# Swapping side chains on a nanobody against a HIRAN domain-containing protein

The target is a HIRAN domain-containing protein from Pseudomonadota.

Target sequence: MNRRSFLSTLTALLGAGGASAATLSLGGQSNTEHRIELLRSPIAGFQYHDGETVWSQLRVADALQLIREADNVHDPRAVRVEWQGHILGYVPRLDNATISYLLDHQQNLQAYITALEESRNPWQRVTFTVHLAT

Starting nanobody, numbered sequentially along the chain: QVQLQESGGGLVQAGGSLRLSCAASGNISSSYATGWYRQAPGKERELVAGIPSIGKIYYADSVKGRFTISRDNAKNTVYLQMNSLKPEDTAVYYCAVGDIGLYPDDDEEPYWGQGTQVTVSS

The two are predicted to dock like this:
């Protein structure tokens, strides 16, 4: 059920001047504005892929692509993390069950970089988040 | 369960070489990375070199060109060849098997060895 269907008729007037459902358009019922954080994590294996090659180009808030690798012989729940076509690593195995399941069911997931740190420890360099967009 | 035993540590003069070995008592899953960490007094444990299941071998910048990691699958053993050793390489060296590259205190910790001391004198 689209919980916004009846309000979208009224909120169509919410442009610059449509105020009748202004308070309703602020509500948590909206779909794209209701992003559920599923994961906040370092990138697994960051040191083993292209991360060092592109390190100087990465920026906080950069979008990441999540690529399901269902035929990965090492982890059937594997989700590859890419930045502009470069492999940065994977969603950690401990955290990939929900992510892989949602991707297999065609759900809209959004991922982006939340923190970058210079560190000798590769697992501390990039932190990312995954949100479910309803 | 996997048990790991390191050997080959010791005292060496700067410029010298050591070869560390890590023997595993069970099959290491091909899905796991294997590698070497080190911890100097008062410092965080750091990844020195790792052989991933997918991707390229990793070396820390401080050891590139001097250290070589290798794996003998038939002997279930991982090696770290350390050349041109410097006093700053002095540390306890730990072998690890698992999802190396996540937090050391992650819920699914890697298997750790007991550690072997490497001391490099000037």
């Amino acid at each position: 059920m689209n919980r916004r269907s009846f309000l979208s008729t009224l909120t169509a007037l919410l442009g610059a001047g449509g105020a009748s459902a202004a308070t309703l358009s602020l509500g948590g019922q909206s779909n794209t504005e209701h992003r559920i954080e599923l994961l906040r994590s370092p990138i697994a294996g960051f040191q083993y892929h292209d991360g060092e090659t592109v390190w100087s180009q990465l920026r906080v808030a950069d979008a990441l692509q999540l690529i399901r690798e269902a035929d990965n012989v090492h982890d059937p729940r594997a989700v590859r993390v890419e930045w502009q076509g470069h492999i940065l690593g994977y969603v950690p195995r401990l955290d990939n069950a929900t992510i892989s399941y949602l991707l297999d069911h065609q759900q809209n997931l959004q991922a982006y970089i939340t923190a970058l740190e210079e560190s000798r420890n590769p697992w501390q360099r990039v932190t990312f988040t995954v949100h479910l967009a309803t | 369960q996997v048990q790991l035993q390191e050997s080959g540590g010791g005292l060496v003069q700067a410029g010298g070489s050591l070869r560390l070995s890590c023997a595993a008592s069970g099959n290491i899953s091909s899905s796991y990375a294997t590698g070497w960490y080190r911890q100097a007094p008062g410092k965080e444990r750091e990844l020195v070199a790792g052989i991933p299941s997918i991707g390229k071998i990793y070396y820390a910048d401080s050891v590139k060109g001097r250290f070589t990691i290798s794996r003998d699958n038939a002997k279930n053993t991982v090696y770290l060849q350390m050349n041109s050793l410097k006093p700053e390489d002095t540390a306890v060296y730990y072998c690890a098997v698992g999802d190396i590259g996540l937090y050391p205190d992650d819920d699914e910790e890697p298997y750790w060895g007991q550690g072997t001391q490497v001391t490099v004198s000037s």

All structures here are computed, as is every judgement that a swap strengthens, weakens or preserves binding; nothing is measured.

## Mutant 1

In the starting binder, CDR1 Tyr32 has no steady contact, while CDR2 Pro52 rests against target Tyr48. If I introduce p.Tyr32Leu and p.Pro52Asp, what happens to binding?

Prediction: Binding decreases sharply, and no reliable pose emerges. A carboxylate may suit Tyr48 less than proline's nonpolar ring, but either swap could be responsible. The starting design remains the current lead.

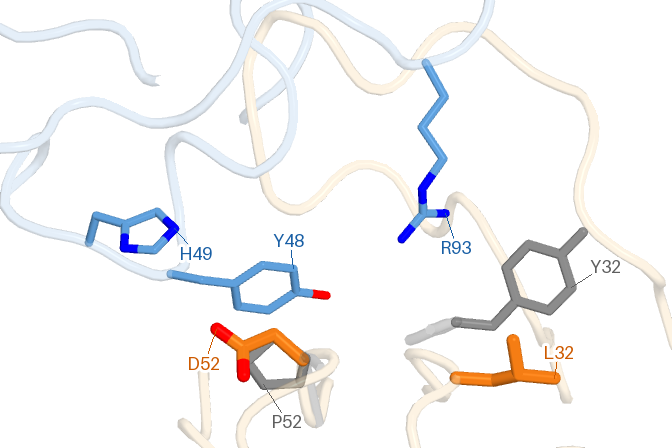
Swaps p.Pro52Asp and p.Tyr32Leu are overlaid on the earlier pose near target Tyr48, His49 and Arg93, with old side chains gray, new ones orange and target residues blue. Here and below, any dashes link polar atoms that lie close in one sampled model; the discussion ignores those that don't recur across predictions.

## Mutant 2

Binder Glu108, in CDR3, has no stable partner. How does p.Glu108Phe alter recognition of the target?

Prediction: Recognition is essentially unchanged. The phenylalanine only grazes target Met1 and Leu94, probably burying too little surface to matter, though binder Ser53 gains a backbone hydrogen bond with target His74. The swap is not kept.

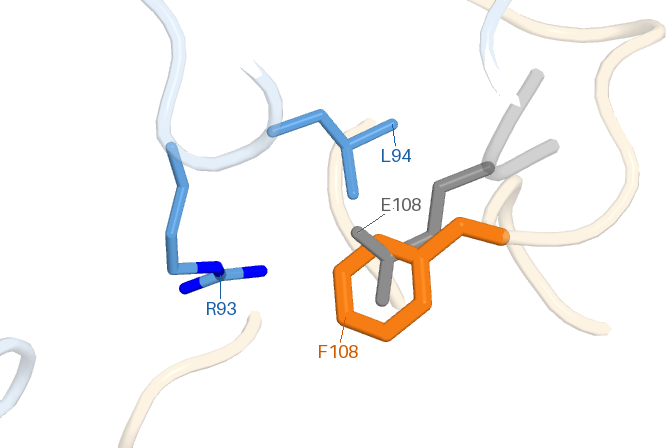
Swap p.Glu108Phe is shown with target Arg93 and Leu94.

## Mutant 3

CDR2 Ser53 touches target His74, and CDR3 Asp107 touches target Leu94. Is binding worse or better with p.Ser53Glu and p.Asp107Gly?

Prediction: Neither; it is about the same. Glu53 still meets His74, while Gly107 loses contact. The pose shifts, costing the binder's framework its contacts from Tyr37, Glu44 and Leu47 to target Trp123, Asn121 and Gln47, respectively. Why these losses matter so little is unclear. Neither swap is kept.

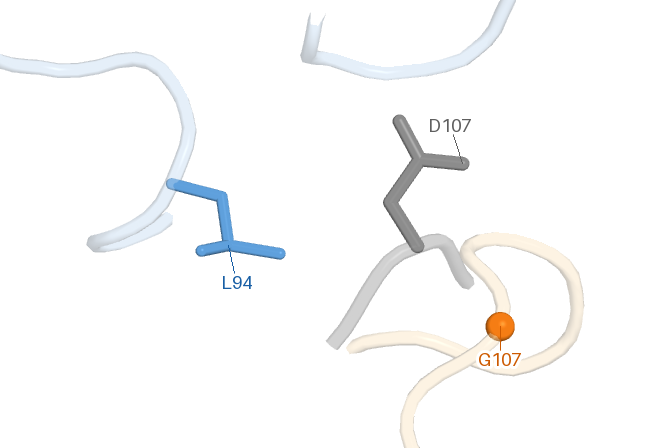
Swap p.Asp107Gly is shown with target Leu94.

## Mutant 4

CDR2 Ile54 leans on target His74, and CDR3 Leu102 on target Ala44. What happens to binding if I make p.Ile54Arg and p.Leu102Trp?

Prediction: Binding decreases steeply, leaving no dependable pose. Both replacements are larger and might crowd the interface, but their effects cannot be separated. The current lead stands.

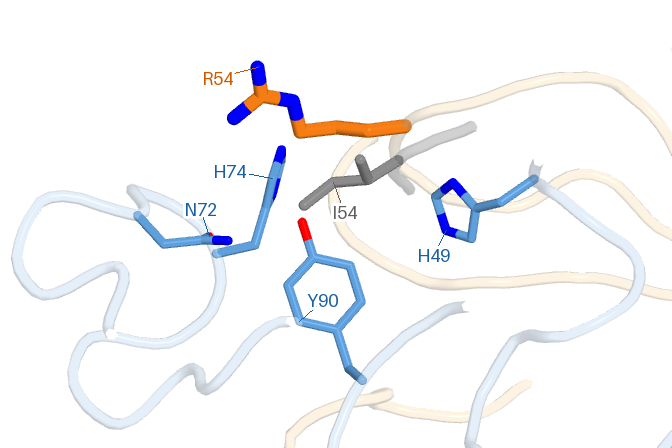
Swap p.Ile54Arg is overlaid on the earlier pose beside target His49, Asn72, His74 and Tyr90.

## Mutant 5

CDR3 Asp99 makes no consistent contact with the target. How does p.Asp99Ser alter recognition?

Prediction: Recognition worsens greatly, and the binder finds no convincing pose, so the swap is dropped. Direct contacts do not explain this. The aspartate may shape CDR3 or offer a favorable charge near target Arg93.

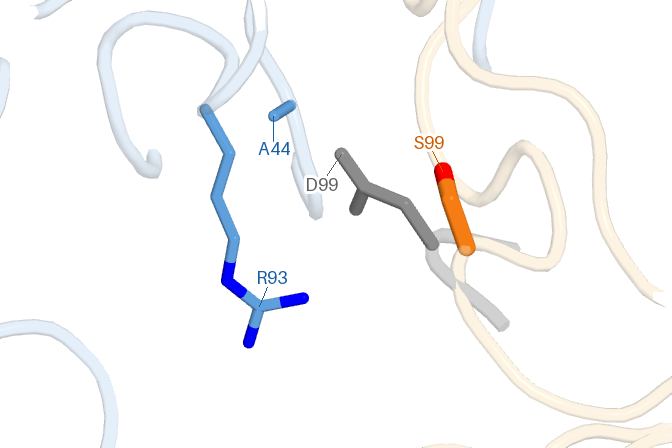
Swap p.Asp99Ser is overlaid on the earlier pose near target Ala44 and Arg93.

## Mutant 6

In CDR3, Gly101 just brushes target Gln47 and Trp123, while Leu102 contacts target Ala44. Is binding worse or better with p.Gly101Tyr and p.Leu102Met?

Prediction: Much better. Tyr101 hydrogen-bonds to target Asn72 and packs against Asp75, Tyr90 and Arg93. Met102 has no steady partner, and binder Asp99 gains a salt bridge to target Arg93. Tyrosine's broad ring and polar tip plausibly suit this mixed aromatic and polar patch, although this pair alone cannot assign credit. Both swaps enter the current lead.

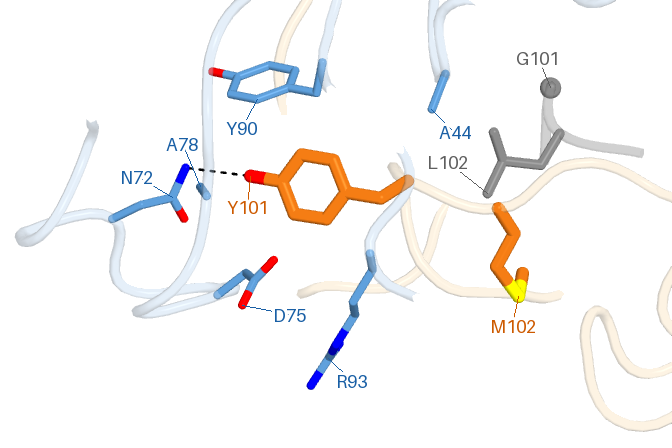
Swaps p.Gly101Tyr and p.Leu102Met are shown with the old binder overlaid on the new pose, near target Ala44, Asn72, Asp75, Tyr90 and Arg93.

## Mutant 7

CDR1 Ser31 sits against target His74, and CDR3 Asp99 now packs and pairs charges with target Arg93. Suppose I introduce p.Ser31Glu and p.Asp99Tyr: what happens to binding?

Prediction: Binding decreases. Glu31 scarcely reaches His74. Tyr99 hydrogen-bonds to the His74 backbone and lies against Arg93, but cannot form the salt bridge. Binder Tyr101 also loses its packing with Arg93, and Tyr37 with target Trp123. Losing the acid is a plausible cause, consistent with mutant 5, though Glu31 may contribute. Both swaps are dropped.

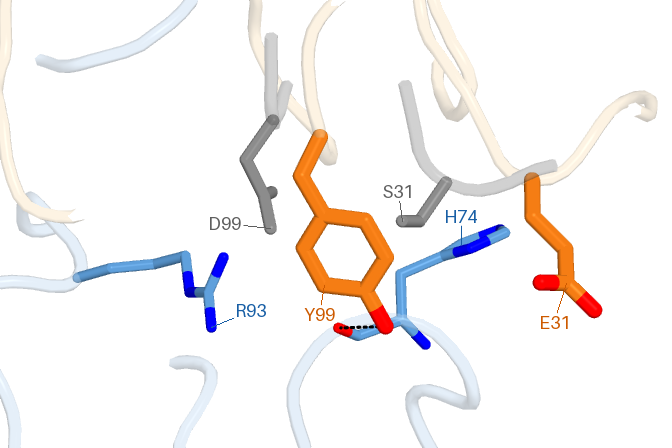
Swaps p.Asp99Tyr and p.Ser31Glu are shown with target His74 and Arg93.

## Mutant 8

CDR2 Tyr58 nestles against target Gln47, Tyr48 and Pro122. How does p.Tyr58His alter recognition?

Prediction: Recognition worsens markedly, with no trustworthy pose. Histidine's smaller, more polar ring probably cannot cover this patch as tyrosine does. Tyr58 stays.

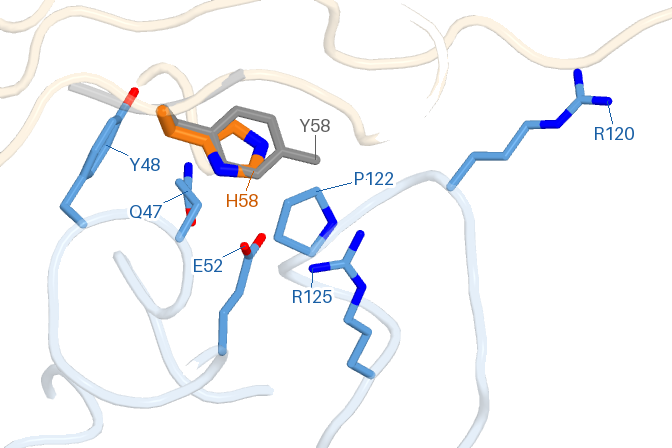
Swap p.Tyr58His is overlaid on the earlier pose near target Gln47, Tyr48 and Pro122.

## Mutant 9

CDR3 Tyr103 lies against target Pro92 and Trp123. Is binding worse or better with p.Tyr103Arg?

Prediction: Far better. Arg103 forms a salt bridge with target Asp95, hydrogen-bonds to Ser41 and packs against Pro42 and Pro92. Its long stem seems to preserve packing while its charged tip satisfies polar partners.

Elsewhere, binder Ser30 gains a hydrogen bond to target His74, and binder Ala33 and Ile100 meet target Tyr48. Binder Leu47 and Lys64 lose their links to target Gln47 and Glu52. This mutant becomes the current lead.

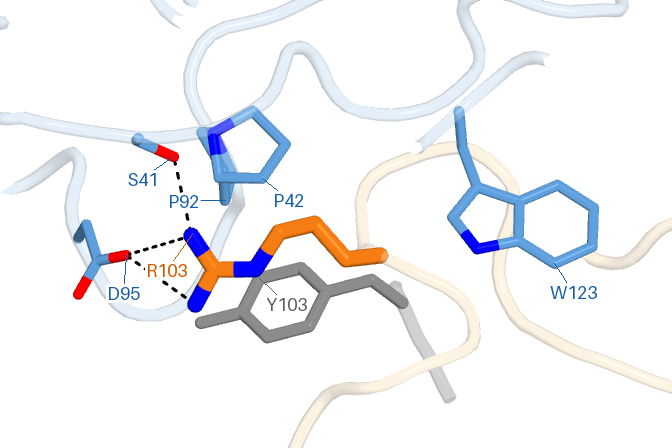
Swap p.Tyr103Arg is shown with target Ser41, Pro42, Pro92, Asp95 and Trp123.

## Mutant 10

CDR2 Gly50 grazes target Tyr48. CDR3 Tyr101 hydrogen-bonds to target Asn72, packs against His74, Tyr90 and Arg93, and shares a backbone hydrogen bond with Arg93. What happens to binding if I make p.Gly50Arg and p.Tyr101His?

Prediction: Binding decreases substantially. Arg50 packs against and hydrogen-bonds to Tyr48, but binder Tyr58 loses that partner. His101 keeps Tyr90 and Arg93 and touches Asp75, yet misses Asn72 and His74. Binder Arg103 meets target Ala44 but loses its bond to Ser41. Crowding at position 50, shorter reach at 101, or both may be responsible. Neither swap is kept.

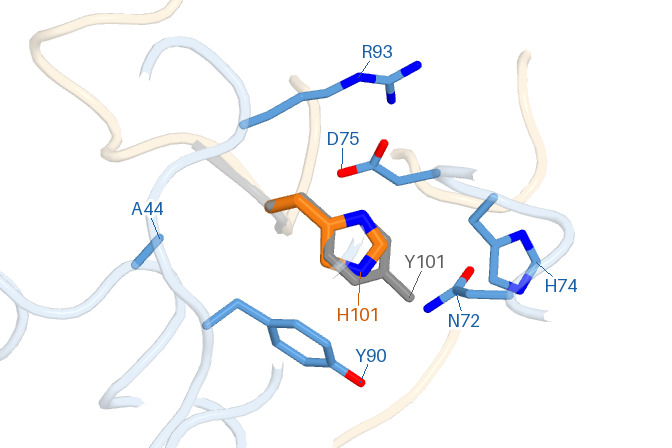
Swap p.Tyr101His is shown with target Asn72, His74, Asp75, Tyr90 and Arg93.

## Mutant 11

In CDR3, Met102 now rests on target Arg93 and Leu94, and Pro104 on target Trp123. How do p.Met102Gly and p.Pro104Gly alter recognition?

Prediction: Recognition worsens severely, and no credible pose remains. Two glycines remove packing surface and probably loosen the loop, though the share of each is unknown. The current lead is retained.

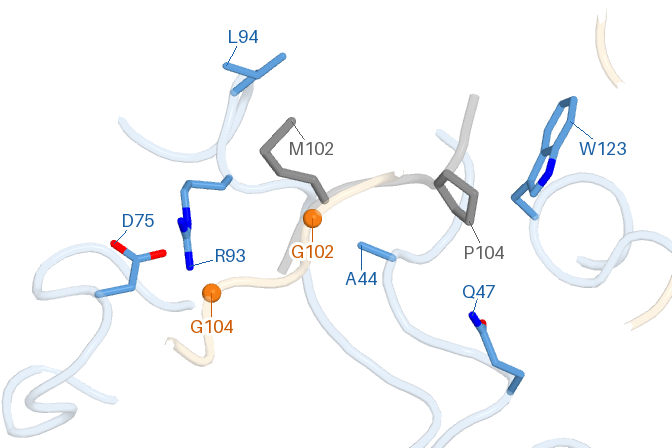
Swaps p.Met102Gly and p.Pro104Gly are shown with target Arg93, Leu94 and Trp123.

## Mutant 12

CDR3 Pro104 packs against target Trp123. Is binding worse or better with p.Pro104Ile alone?

Prediction: Much worse. Ile104 still touches Trp123, but binder Ser30, Ala33 and Tyr58 lose contacts with target His74, Tyr48 and Glu52, respectively. Binder Ile100 and Tyr101 instead pick up target His74 and Ala44. The branched side chain may fit the tryptophan differently from a ring and disturb the loop's placement. The swap is dropped.

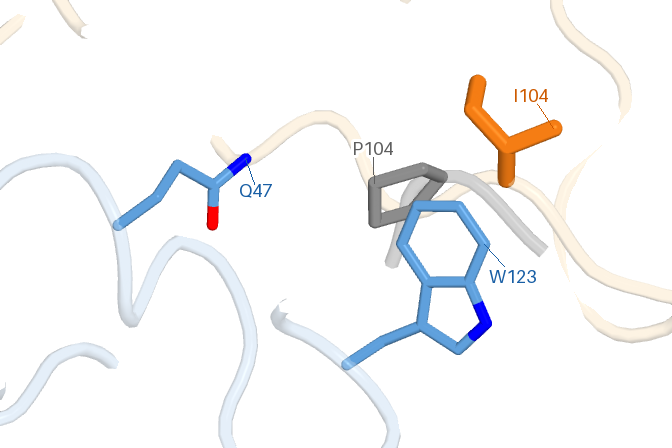
Swap p.Pro104Ile is shown with target Gln47 and Trp123.

## Mutant 13

CDR3 Tyr101 engages target Asn72, His74, Tyr90 and Arg93. If I introduce p.Tyr101Gly, restoring the starting residue, what happens to binding?

Prediction: Binding decreases heavily. Gly101 holds no steady contact, and binder Ser30, Tyr58 and Ile100 also lose contacts. Regained links from binder Ser53 and Lys64 to target His74 and Glu52 do not compensate. This single swap supports Tyr101 as an anchor, and it stays.

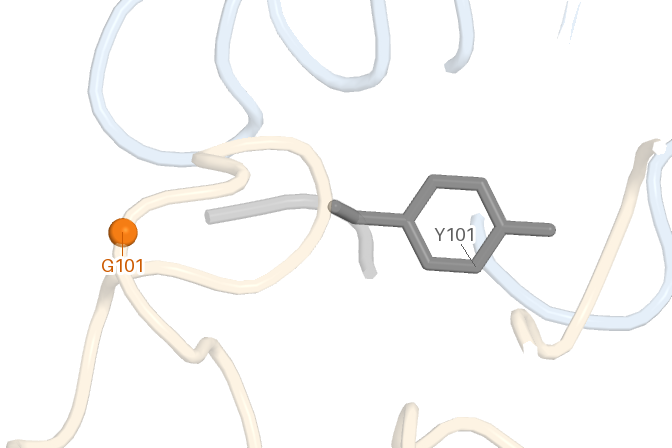
Swap p.Tyr101Gly is shown with the old binder overlaid on the new pose, with no target residue close enough to draw.

## Mutant 14

CDR3 Met102 contacts target Arg93 and Leu94, while Pro104 contacts target Trp123. How do p.Met102Arg and p.Pro104Phe alter recognition?

Prediction: Recognition improves. Both new residues keep the same partners, and binder Leu47 regains target Gln47. Arginine's stem can pack much as methionine does, and a flat aromatic ring may suit Trp123 where isoleucine did not. Neither swap can be credited separately. Both join the current lead.

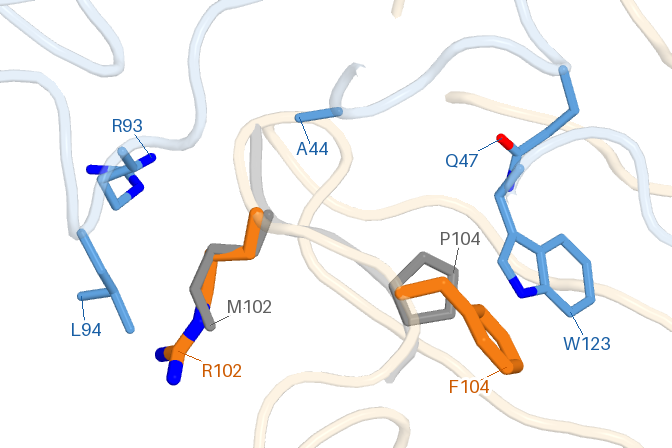
Swaps p.Met102Arg and p.Pro104Phe are shown with target Gln47, Arg93, Leu94 and Trp123.

## Mutant 15

CDR1 Thr34 makes only glancing contact with target Tyr48. Is binding worse or better with p.Thr34Val?

Prediction: Neither; it hardly changes. The similarly shaped valine also just skims Tyr48, suggesting that threonine's hydroxyl adds little. Binder Ser31 gains a hydrogen bond to target Arg93 without evident benefit. The swap is not kept.

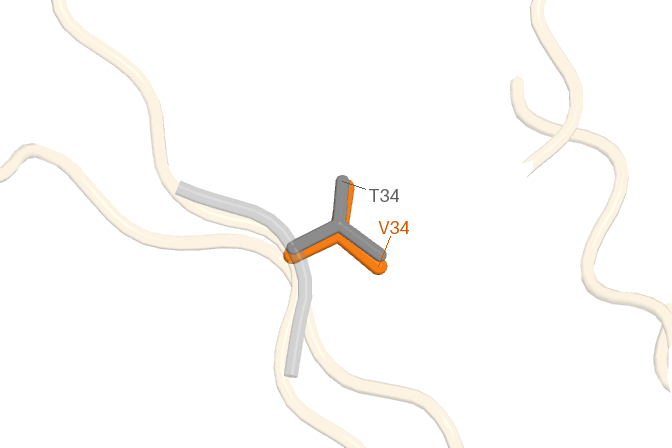
Swap p.Thr34Val is shown with no target residue close enough to draw.

## Mutant 16

In CDR3, Tyr101 contacts target Asn72, His74, Tyr90 and Arg93, and Phe104 lies against target Trp123. What happens to binding if I make p.Tyr101Gly and p.Phe104Pro?

Prediction: Binding decreases drastically, with no reliable pose. Proline served at 104 in earlier leads, whereas removing Tyr101 alone was very costly, so the missing tyrosine is the likelier main cause. Both swaps are dropped.

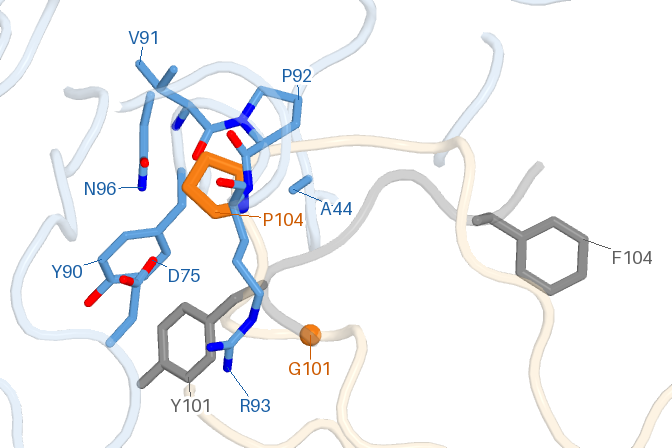
Swaps p.Tyr101Gly and p.Phe104Pro are overlaid on the earlier pose near target Ala44, Asp75, Tyr90, Pro92 and Arg93.

## What this target wants from a binder

The best design overall is mutant 14, carrying p.Gly101Tyr, p.Leu102Arg, p.Tyr103Arg and p.Pro104Phe. It is predicted to bind far better than the start, with a confidently modelled interface.

Its sequence: QVQLQESGGGLVQAGGSLRLSCAASGNISSSYATGWYRQAPGKERELVAGIPSIGKIYYADSVKGRFTISRDNAKNTVYLQMNSLKPEDTAVYYCAVGDIYRRFDDDEEPYWGQGTQVTVSS

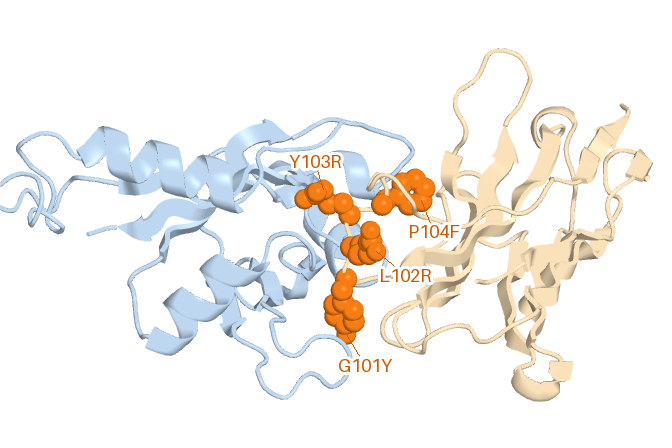
The whole complex shows the target in pale blue, the binder in pale orange and the side chains that differ from the start as orange spheres.

The predictions favor a CDR3 with tyrosine at 101, spanning target Asn72, His74, Tyr90 and Arg93, and arginine at 103, reaching target Ser41 and Asp95. They also favor Asp99 opposite target Arg93 and, in CDR2, Tyr58 against target Gln47, Tyr48 and Pro122. Single swaps support all four choices.

With less certainty, they favor a long side chain at binder position 102, along target Arg93 and Leu94, and a ring at 104 against target Trp123. Arginine with phenylalanine is the best pairing tried. Binder Pro52 and Ile54 pack against target Tyr48 and His74 and seem worth preserving, although each was changed only alongside another residue.

The predictions argue against glycine at binder position 101, paired glycines at 102 and 104, isoleucine at 104, histidine at 58 and removal of the acid at 99. The swaps tried at 34, 53, 107 and 108 offer no computed gain.